# Designing a nanobody against a Complex 1 LYR protein

The target is a Complex 1 LYR protein domain-containing protein from Metazoa.

Target sequence: MTSGVTKRQVLSMYKLLMREAEKFPNYNFRSYALRRIRDGFKENKALTDLKQIKQQYEFATENLSIIKRQVIIPS

Starting nanobody, numbered sequentially rather than by an antibody scheme: QVQLQESGGGLVEAGGSLRLSCLGSGLKYPPEFEGWFRQAPGKEREFVASIEARNGSTNYADSVKGRFTISRDNAKNTVYLQMSSLKPEDTAVYYCAGLDRFLTEVWGQGTQVTVSS

Folding the sequences together gives this model.
Amino acid sequence: MTSGVTKRQVLSMYKLLMREAEKFPNYNFRSYALRRIRDGFKENKALTDLKQIKQQYEFATENLSIIKRQVIIPS
Amino acid sequence: QVQLQESGGGLVEAGGSLRLSCLGSGLKYPPEFEGWFRQAPGKEREFVASIEARNGSTNYADSVKGRFTISRDNAKNTVYLQMSSLKPEDTAVYYCAGLDRFLTEVWGQGTQVTVSS
Repeated sequence: MTSGVTKRQVLSMYKLLMREAEKFPNYNFRSYALRRIRDGFKENKALTDLKQIKQQYEFATENLSIIKRQVIIPS
Repeated sequence: QVQLQESGGGLVEAGGSLRLSCLGSGLKYPPEFEGWFRQAPGKEREFVASIEARNGSTNYADSVKGRFTISRDNAKNTVYLQMSSLKPEDTAVYYCAGLDRFLTEVWGQGTQVTVSS
């Protein structure tokens, strides 16, 4: 576990994911994304294993980066 | 890169049927949420149907309920849209699209469906 990666930091990262996912322009993708993030948060809220917590933080960080980069205008 | 490819479009008489296919090839991660959208000339792109890989859950636009069926063949990494009782109003370019496990949005290039009256 890197110093400073805590369960609170993982939960805060999920909050950021929700905020960024609200920005999906397509309603159907936005609705699905929010549900997937919410379900992931529920599943990870009970984790106590430090290795699993670190893995969830790394996944959330990558996921956040991908959502932020997606400005898709279907043509 | 991640690619979705539609096929099965064409010209069909009103009341007829078509089956569209959406093949995912070269995908780093298979899509977890896939759907069909359509765009008629001069109109905005609209949702048609979706399927979730996790549980098979489906959703349909009101305009196609009872006439269209979405399904997935995981072995072939292919999503289908079975269209029945086609109407001239169904004429559009149909796009396959999805989200993978990282919520990466991917789109196909579209396939034309034309329903003659």

All structures and outcomes here are computed predictions, so real binding may differ.

## Round 1

What does L103W, in the binder's CDR3, do to the starting design?

It is expected to hurt. L103 lies against the target's Y32, A33, I37 and I67 and makes a backbone hydrogen bond to Q70. Tryptophan reaches target R36 and I66 and hydrogen-bonds to N63, but gives up Y32 and the Q70 bond. The binder's F102 also loses target F59, E62 and N63, which suggests that the bulky ring displaces its neighbour. The start remains the running best.

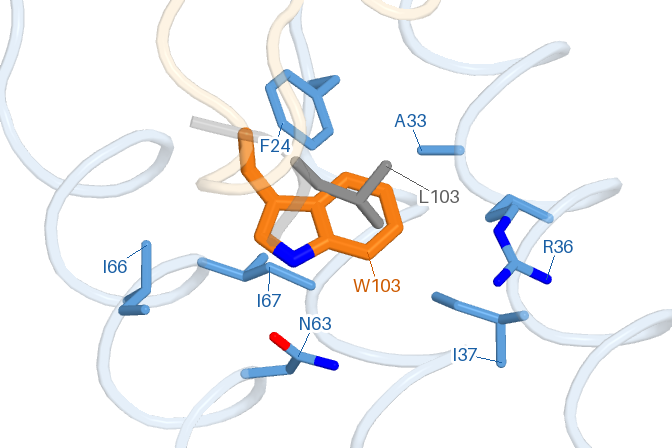
L103W, with the old side chain in gray, the new one in orange, and target residues including A33, I37 and N63 in blue. Only one of the repeated predictions is pictured each time, with dashes for its possible hydrogen bonds; some don't hold up in repeat predictions, and the text doesn't count them.

## Round 2

How does A97P, at the base of CDR3, compare with the running best?

It is inferior by the score and is dropped. Alanine rests on target F29, whereas proline only grazes F29 and I73. The binder's E105 and W107 also lose F29, although E105 gains packing against target F24 and Q70. Proline's rigid ring may distort the way the binder closes around F29.

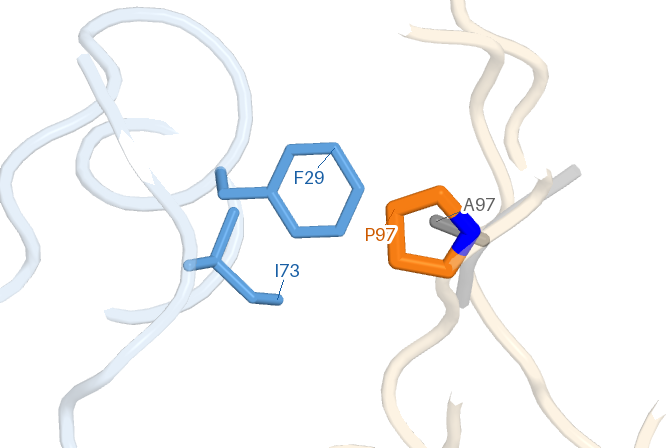
A97P beside target F29 and I73.

## Round 3

What follows from E32D+L103I, a pair of substitutions in CDR1 and CDR3?

The design is a far poorer predicted binder and is discarded. Beforehand, binder E32 forms a salt bridge with target R36, and L103 sits among target Y32, A33, I37 and I67. The variant cannot be placed reliably on the target, so its contacts are unknown. Aspartate has less reach and isoleucine branches closer to the backbone, but either or both could be responsible.

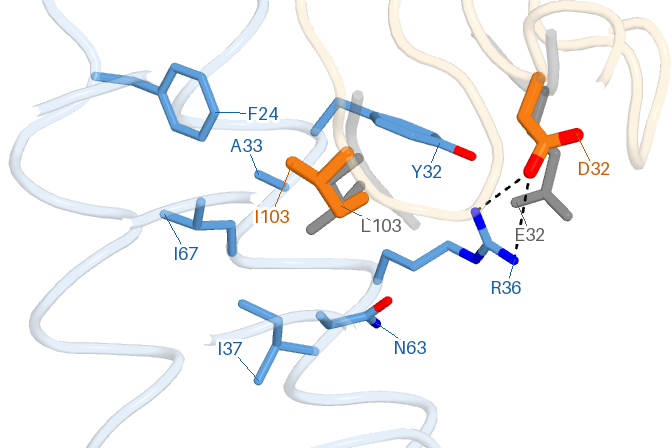
E32D+L103I with target residues including Y32, R36, I37 and I67.

## Round 4

How does the design fare with F33W in CDR1?

It is a better predicted binder and becomes the running best. Tryptophan meets the same target residues as phenylalanine, namely N28, F29 and Y32, so no new partner explains the gain. A reasonable inference is that the broader ring covers this largely aromatic helix face more fully.

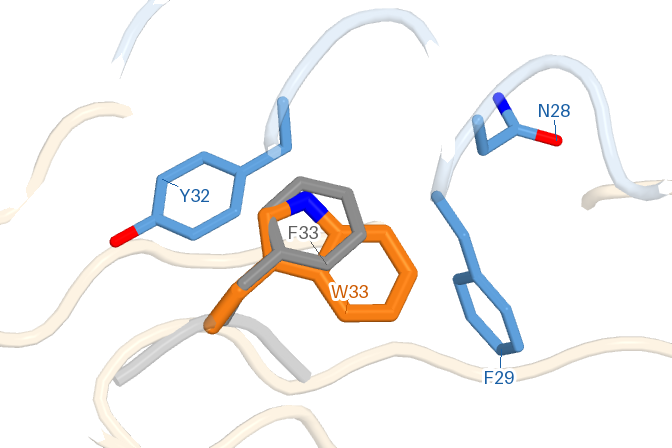
F33W against target N28, F29 and Y32.

## Round 5

What happens when R54W+L103V, in CDR2 and CDR3, is added to F33W?

The pair is expected to hurt greatly and is not kept. Binder R54 lies near the like-charged target R36 but also forms a salt bridge with E43, which tryptophan cannot make. Valine has less reach than leucine toward target A33, I37 and I67. No dependable arrangement of the complex emerges, so these remain possible causes only.

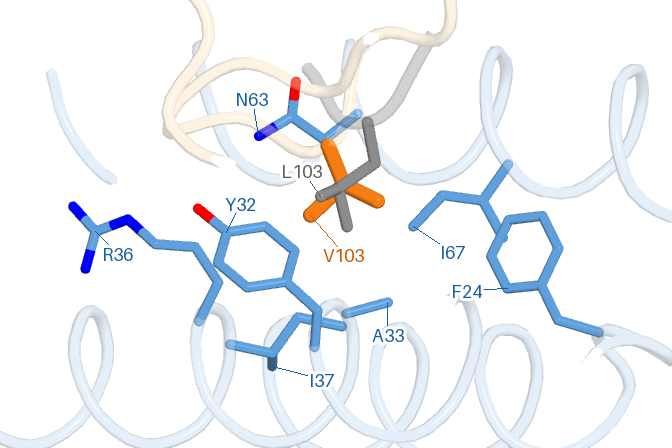
L103V with target residues including A33, I37 and I67.

## Round 6

Where does W33Q+T104V, in CDR1 and CDR3, rank?

It is far inferior by the score, and the running best stands. Glutamine removes the ring that covers target N28, F29 and Y32, while valine replaces a threonine that only brushes target I66 and Q70. The binding geometry becomes too uncertain to read. Loss of the ring is a plausible cause, but T104V may contribute too.

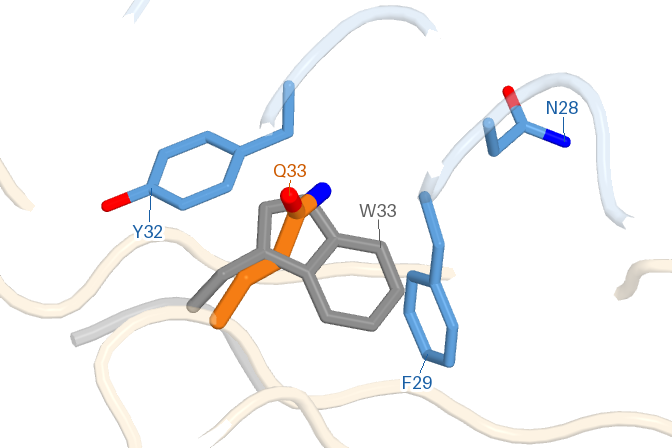
W33Q beside target N28, F29 and Y32.

## Round 7

What is the effect of L103F in CDR3?

It gives a poorer predicted binder, so leucine stays. Phenylalanine retains leucine's partners, including the backbone hydrogen bond to target Q70, and adds target F24 and R36. Binder R54 also comes up against R36. These contacts do not clearly explain the decline, though with L103W they suggest that the site accommodates aromatic rings less comfortably than leucine.

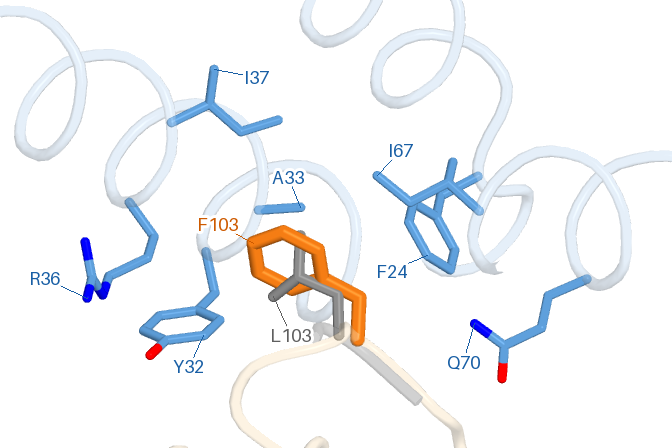
L103F among target residues including F24, Y32, R36 and Q70.

## Round 8

How does L99M+R101K, both in CDR3, compare with the running best?

It is superior by the score, and both substitutions join F33W in the running best. Just before the change, binder L99 touches target F29 and Y32. Methionine keeps these and also reaches F24, while lysine lies against target F59 as arginine does. The flexible methionine may fit the aromatic cluster better, but neither substitution is tested alone, so the credit cannot be divided.

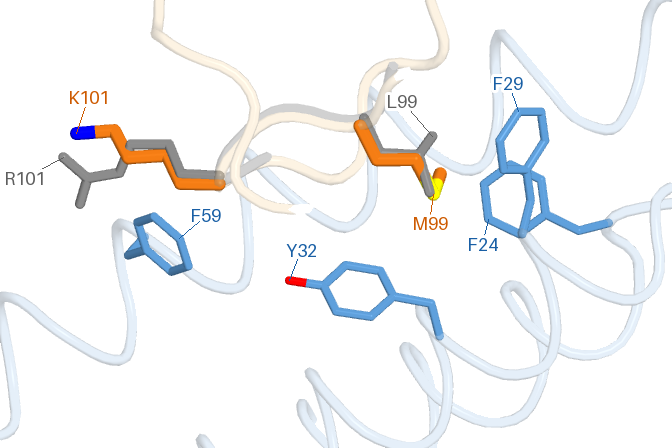
L99M+R101K with target F24, F29, Y32 and F59.

## Round 9

What comes of E32Q+W33I, at adjacent CDR1 positions?

The result is a far poorer predicted binder and is set aside. Glutamine trades the salt bridge with target R36 for contact with Y32, and isoleucine holds Y32 but loses N28 and F29. The binder shifts, parting its E52 from target Y32 and its R54 from target R36 and E43. The charge, the ring or both probably help set its orientation.

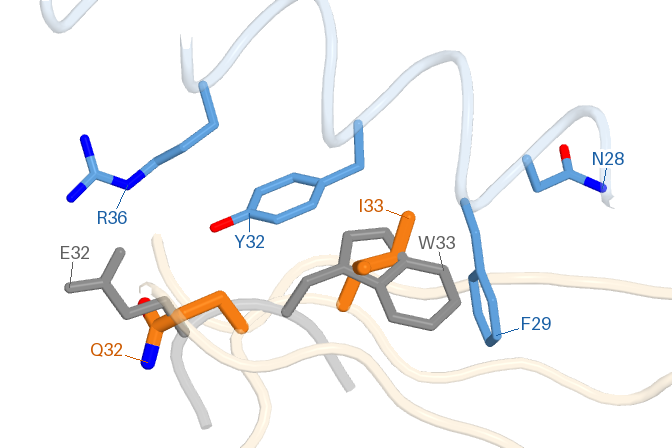
E32Q+W33I with target N28, F29, Y32 and R36.

## Round 10

How does the design respond to E52Q in CDR2?

This substitution is expected to hurt greatly, so glutamate stays. E52 leans on target Y32 and forms a salt bridge with R35, whereas glutamine hardly reaches either. Binder K101 gains a backbone hydrogen bond to target R36 but leaves F59, and binder F37 and R54 lose target F29 and E43, respectively. Since glutamine is nearly the same size as glutamate, the negative charge appears to be what matters.

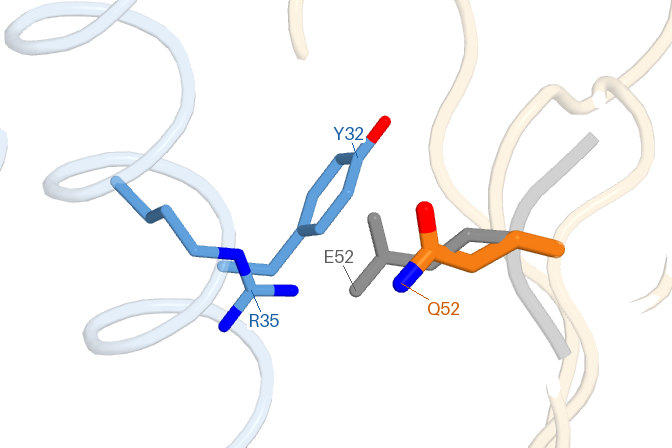
E52Q beside target Y32 and R35.

## Round 11

What does E32T+F102G, in CDR1 and CDR3, do to the running best?

The variant is far inferior by the score and is dropped. Threonine replaces the salt bridge to target R36 with a hydrogen bond to Y32. Binder F102 spans target F59, E62, N63 and I66, but glycine only skims F59 and N63. Binder L103 also loses target Y32. Lost charge, lost packing and a looser loop could all contribute.

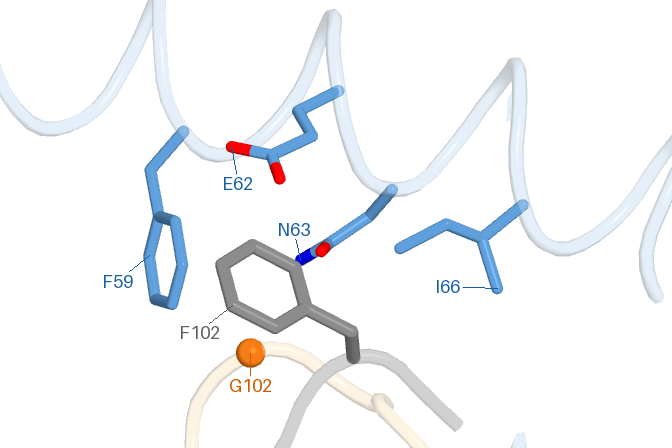
F102G with target F59, E62, N63 and I66.

## Round 12

How does K101Y in CDR3 fare?

It makes a far poorer predicted binder, and lysine is retained. Tyrosine still meets target F59 and adds a backbone hydrogen bond to R36. Elsewhere, however, binder F37 loses target F29 and binder R54 loses its salt bridge with target E43. The ring may be accommodated only at a cost to other parts of the interface.

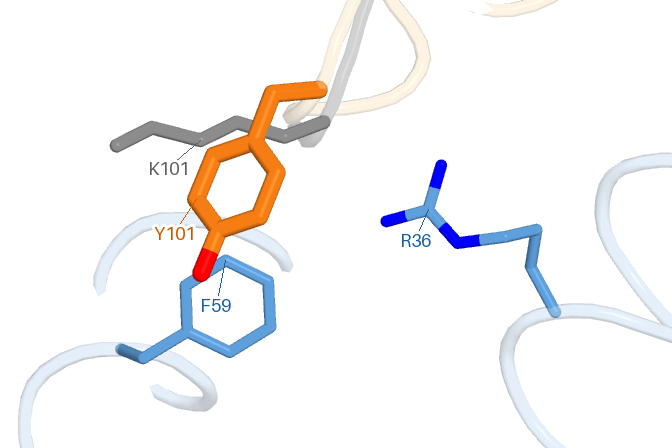
K101Y with target R36 and F59.

## Round 13

What is the outcome of A97L, at the base of CDR3?

It is expected to hurt severely and is not carried forward. Alanine's methyl group sits against target F29, which binder F37 and W107 also touch. With leucine, the prediction settles on no trustworthy placement. Together with A97P, this suggests that there is room here for only a small side chain.

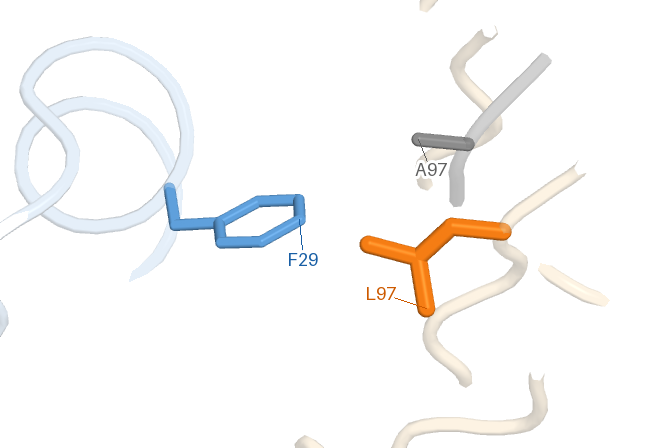
A97L beside target F29.

## Round 14

Where does R54D+K101L, in CDR2 and CDR3, stand against the running best?

It is far inferior by the score and is discarded. Aspartate removes the like charge near target R36, but forfeits the E43 salt bridge and finds no stable partner. Leucine keeps target F59 and adds a backbone hydrogen bond to R36. Meanwhile, binder E32 loses its salt bridge to R36, and binder F37 and F102 lose target F29 and N63, respectively. Any relief of repulsion seems outweighed, though the substitutions cannot be judged separately.

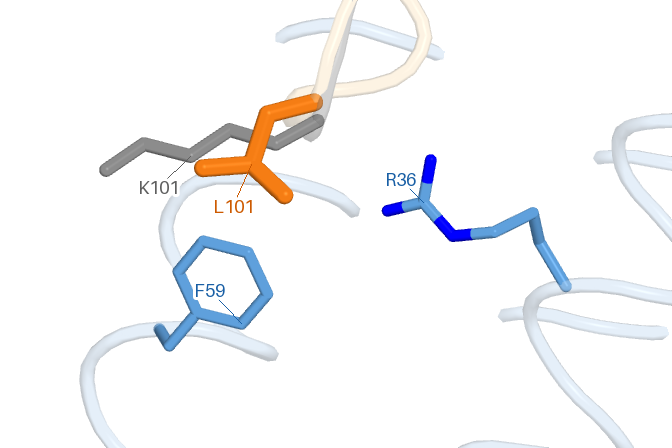
K101L with target R36 and F59.

## Round 15

What happens with E32L+W33F in CDR1?

The design becomes a much poorer predicted binder, so the running best is unchanged. Leucine cannot form the salt bridge to target R36 and makes only glancing contact with it and Y32. Phenylalanine keeps target F29 and Y32 but loses N28, and binder K101 gains a backbone hydrogen bond to R36. Undoing round 4 probably costs something, and the missing charge may add to it.

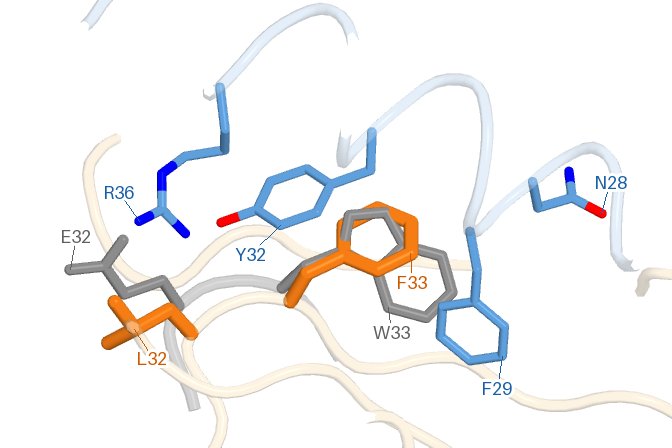
E32L+W33F with target N28, F29, Y32 and R36.

## Round 16

What difference does T104M in CDR3 make?

The design is about level by the score, and threonine stays. T104 lies at the fringe of target I66 and Q70, while methionine settles against both. The closer contact brings no evident gain, so this position seems to tolerate a flexible side chain without rewarding it.

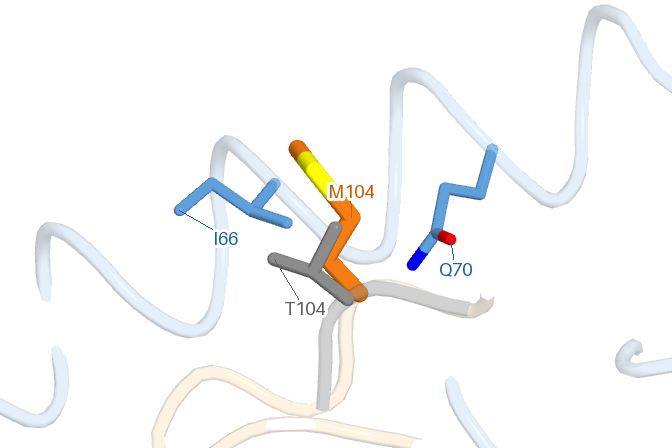
T104M beside target I66 and Q70.

## Round 17

How does R54D+F102I, in CDR2 and CDR3, turn out?

It is expected to hurt and is not kept. Aspartate again loses target E43 without finding a lasting contact. Isoleucine holds target F59 and I66 but misses E62 and N63. Binder E32 gains a hydrogen bond to target Y32, while binder E52 and L103 lose that tyrosine and binder F37 loses target F29. The missing salt bridge and the reduced coverage are both plausible causes.

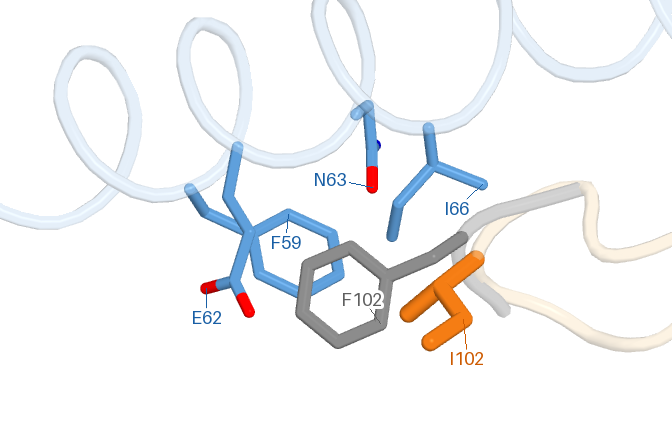
F102I with target F59, E62, N63 and I66.

## Round 18

What does T104I in CDR3 do?

It is far inferior by the score, so threonine is retained. Isoleucine turns light contact with target I66 and Q70 into firmer contact with I66 alone. Binder E32 gains a hydrogen bond to target Y32 and binder E105 presses against target Q70, but binder F37 loses target F29. These changes hardly explain so large a drop. Isoleucine is bulkier than threonine and less adaptable than methionine, so it may nudge the loop out of place.

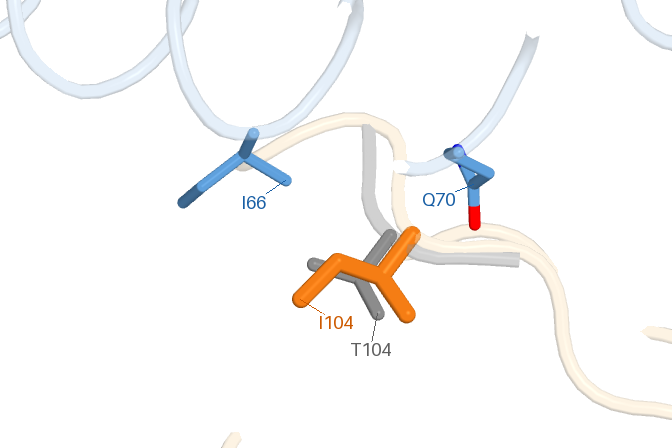
T104I beside target I66 and Q70.

## What this target wants from a binder

The overall best design carries F33W+L99M+R101K. It is a far better predicted binder than the start, and its interface is modelled with moderate confidence.

Final sequence: QVQLQESGGGLVEAGGSLRLSCLGSGLKYPPEWEGWFRQAPGKEREFVASIEARNGSTNYADSVKGRFTISRDNAKNTVYLQMSSLKPEDTAVYYCAGMDKFLTEVWGQGTQVTVSS

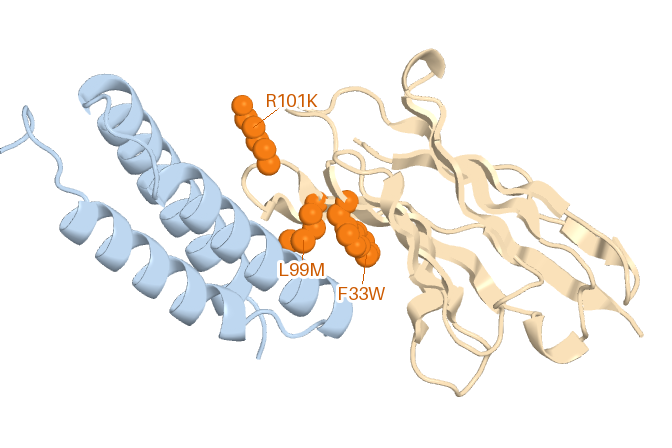
The whole final complex, with the target in pale blue, the binder in pale orange and the side chains of F33W+L99M+R101K as orange spheres.

The predictions favor close, mostly hydrophobic coverage of the target's F24, N28, F29 and Y32. On the binder, this means a broad tryptophan ring at 33 and a small alanine at 97, supported by framework F37, F47 and W107. Methionine at 99 and lysine at 101 are favored as a pair.

Further along CDR3, the predictions favor phenylalanine at 102, across target F59, E62, N63 and I66, although its replacements appear only in pairs. Leucine is preferred at 103, between the helical stretches bearing target A33 and I67, and binder L103 and E105 make backbone hydrogen bonds to target Q70. Binder position 104 accepts threonine or methionine.

Charge appears to matter beside this core. The clearest case is binder E52 opposite target R35. Binder E32 opposite target R36 and binder R54 opposite target E43 also look worth keeping, though that evidence comes from combined substitutions.

The predictions disfavor neutralizing binder E52, proline or leucine at 97, tyrosine at 101, aromatic rings at 103 and isoleucine at 104. Several of these add a contact while another is lost elsewhere, often between binder F37 and target F29. The favored substitutions add to the fit while leaving the existing packing and salt bridges in place.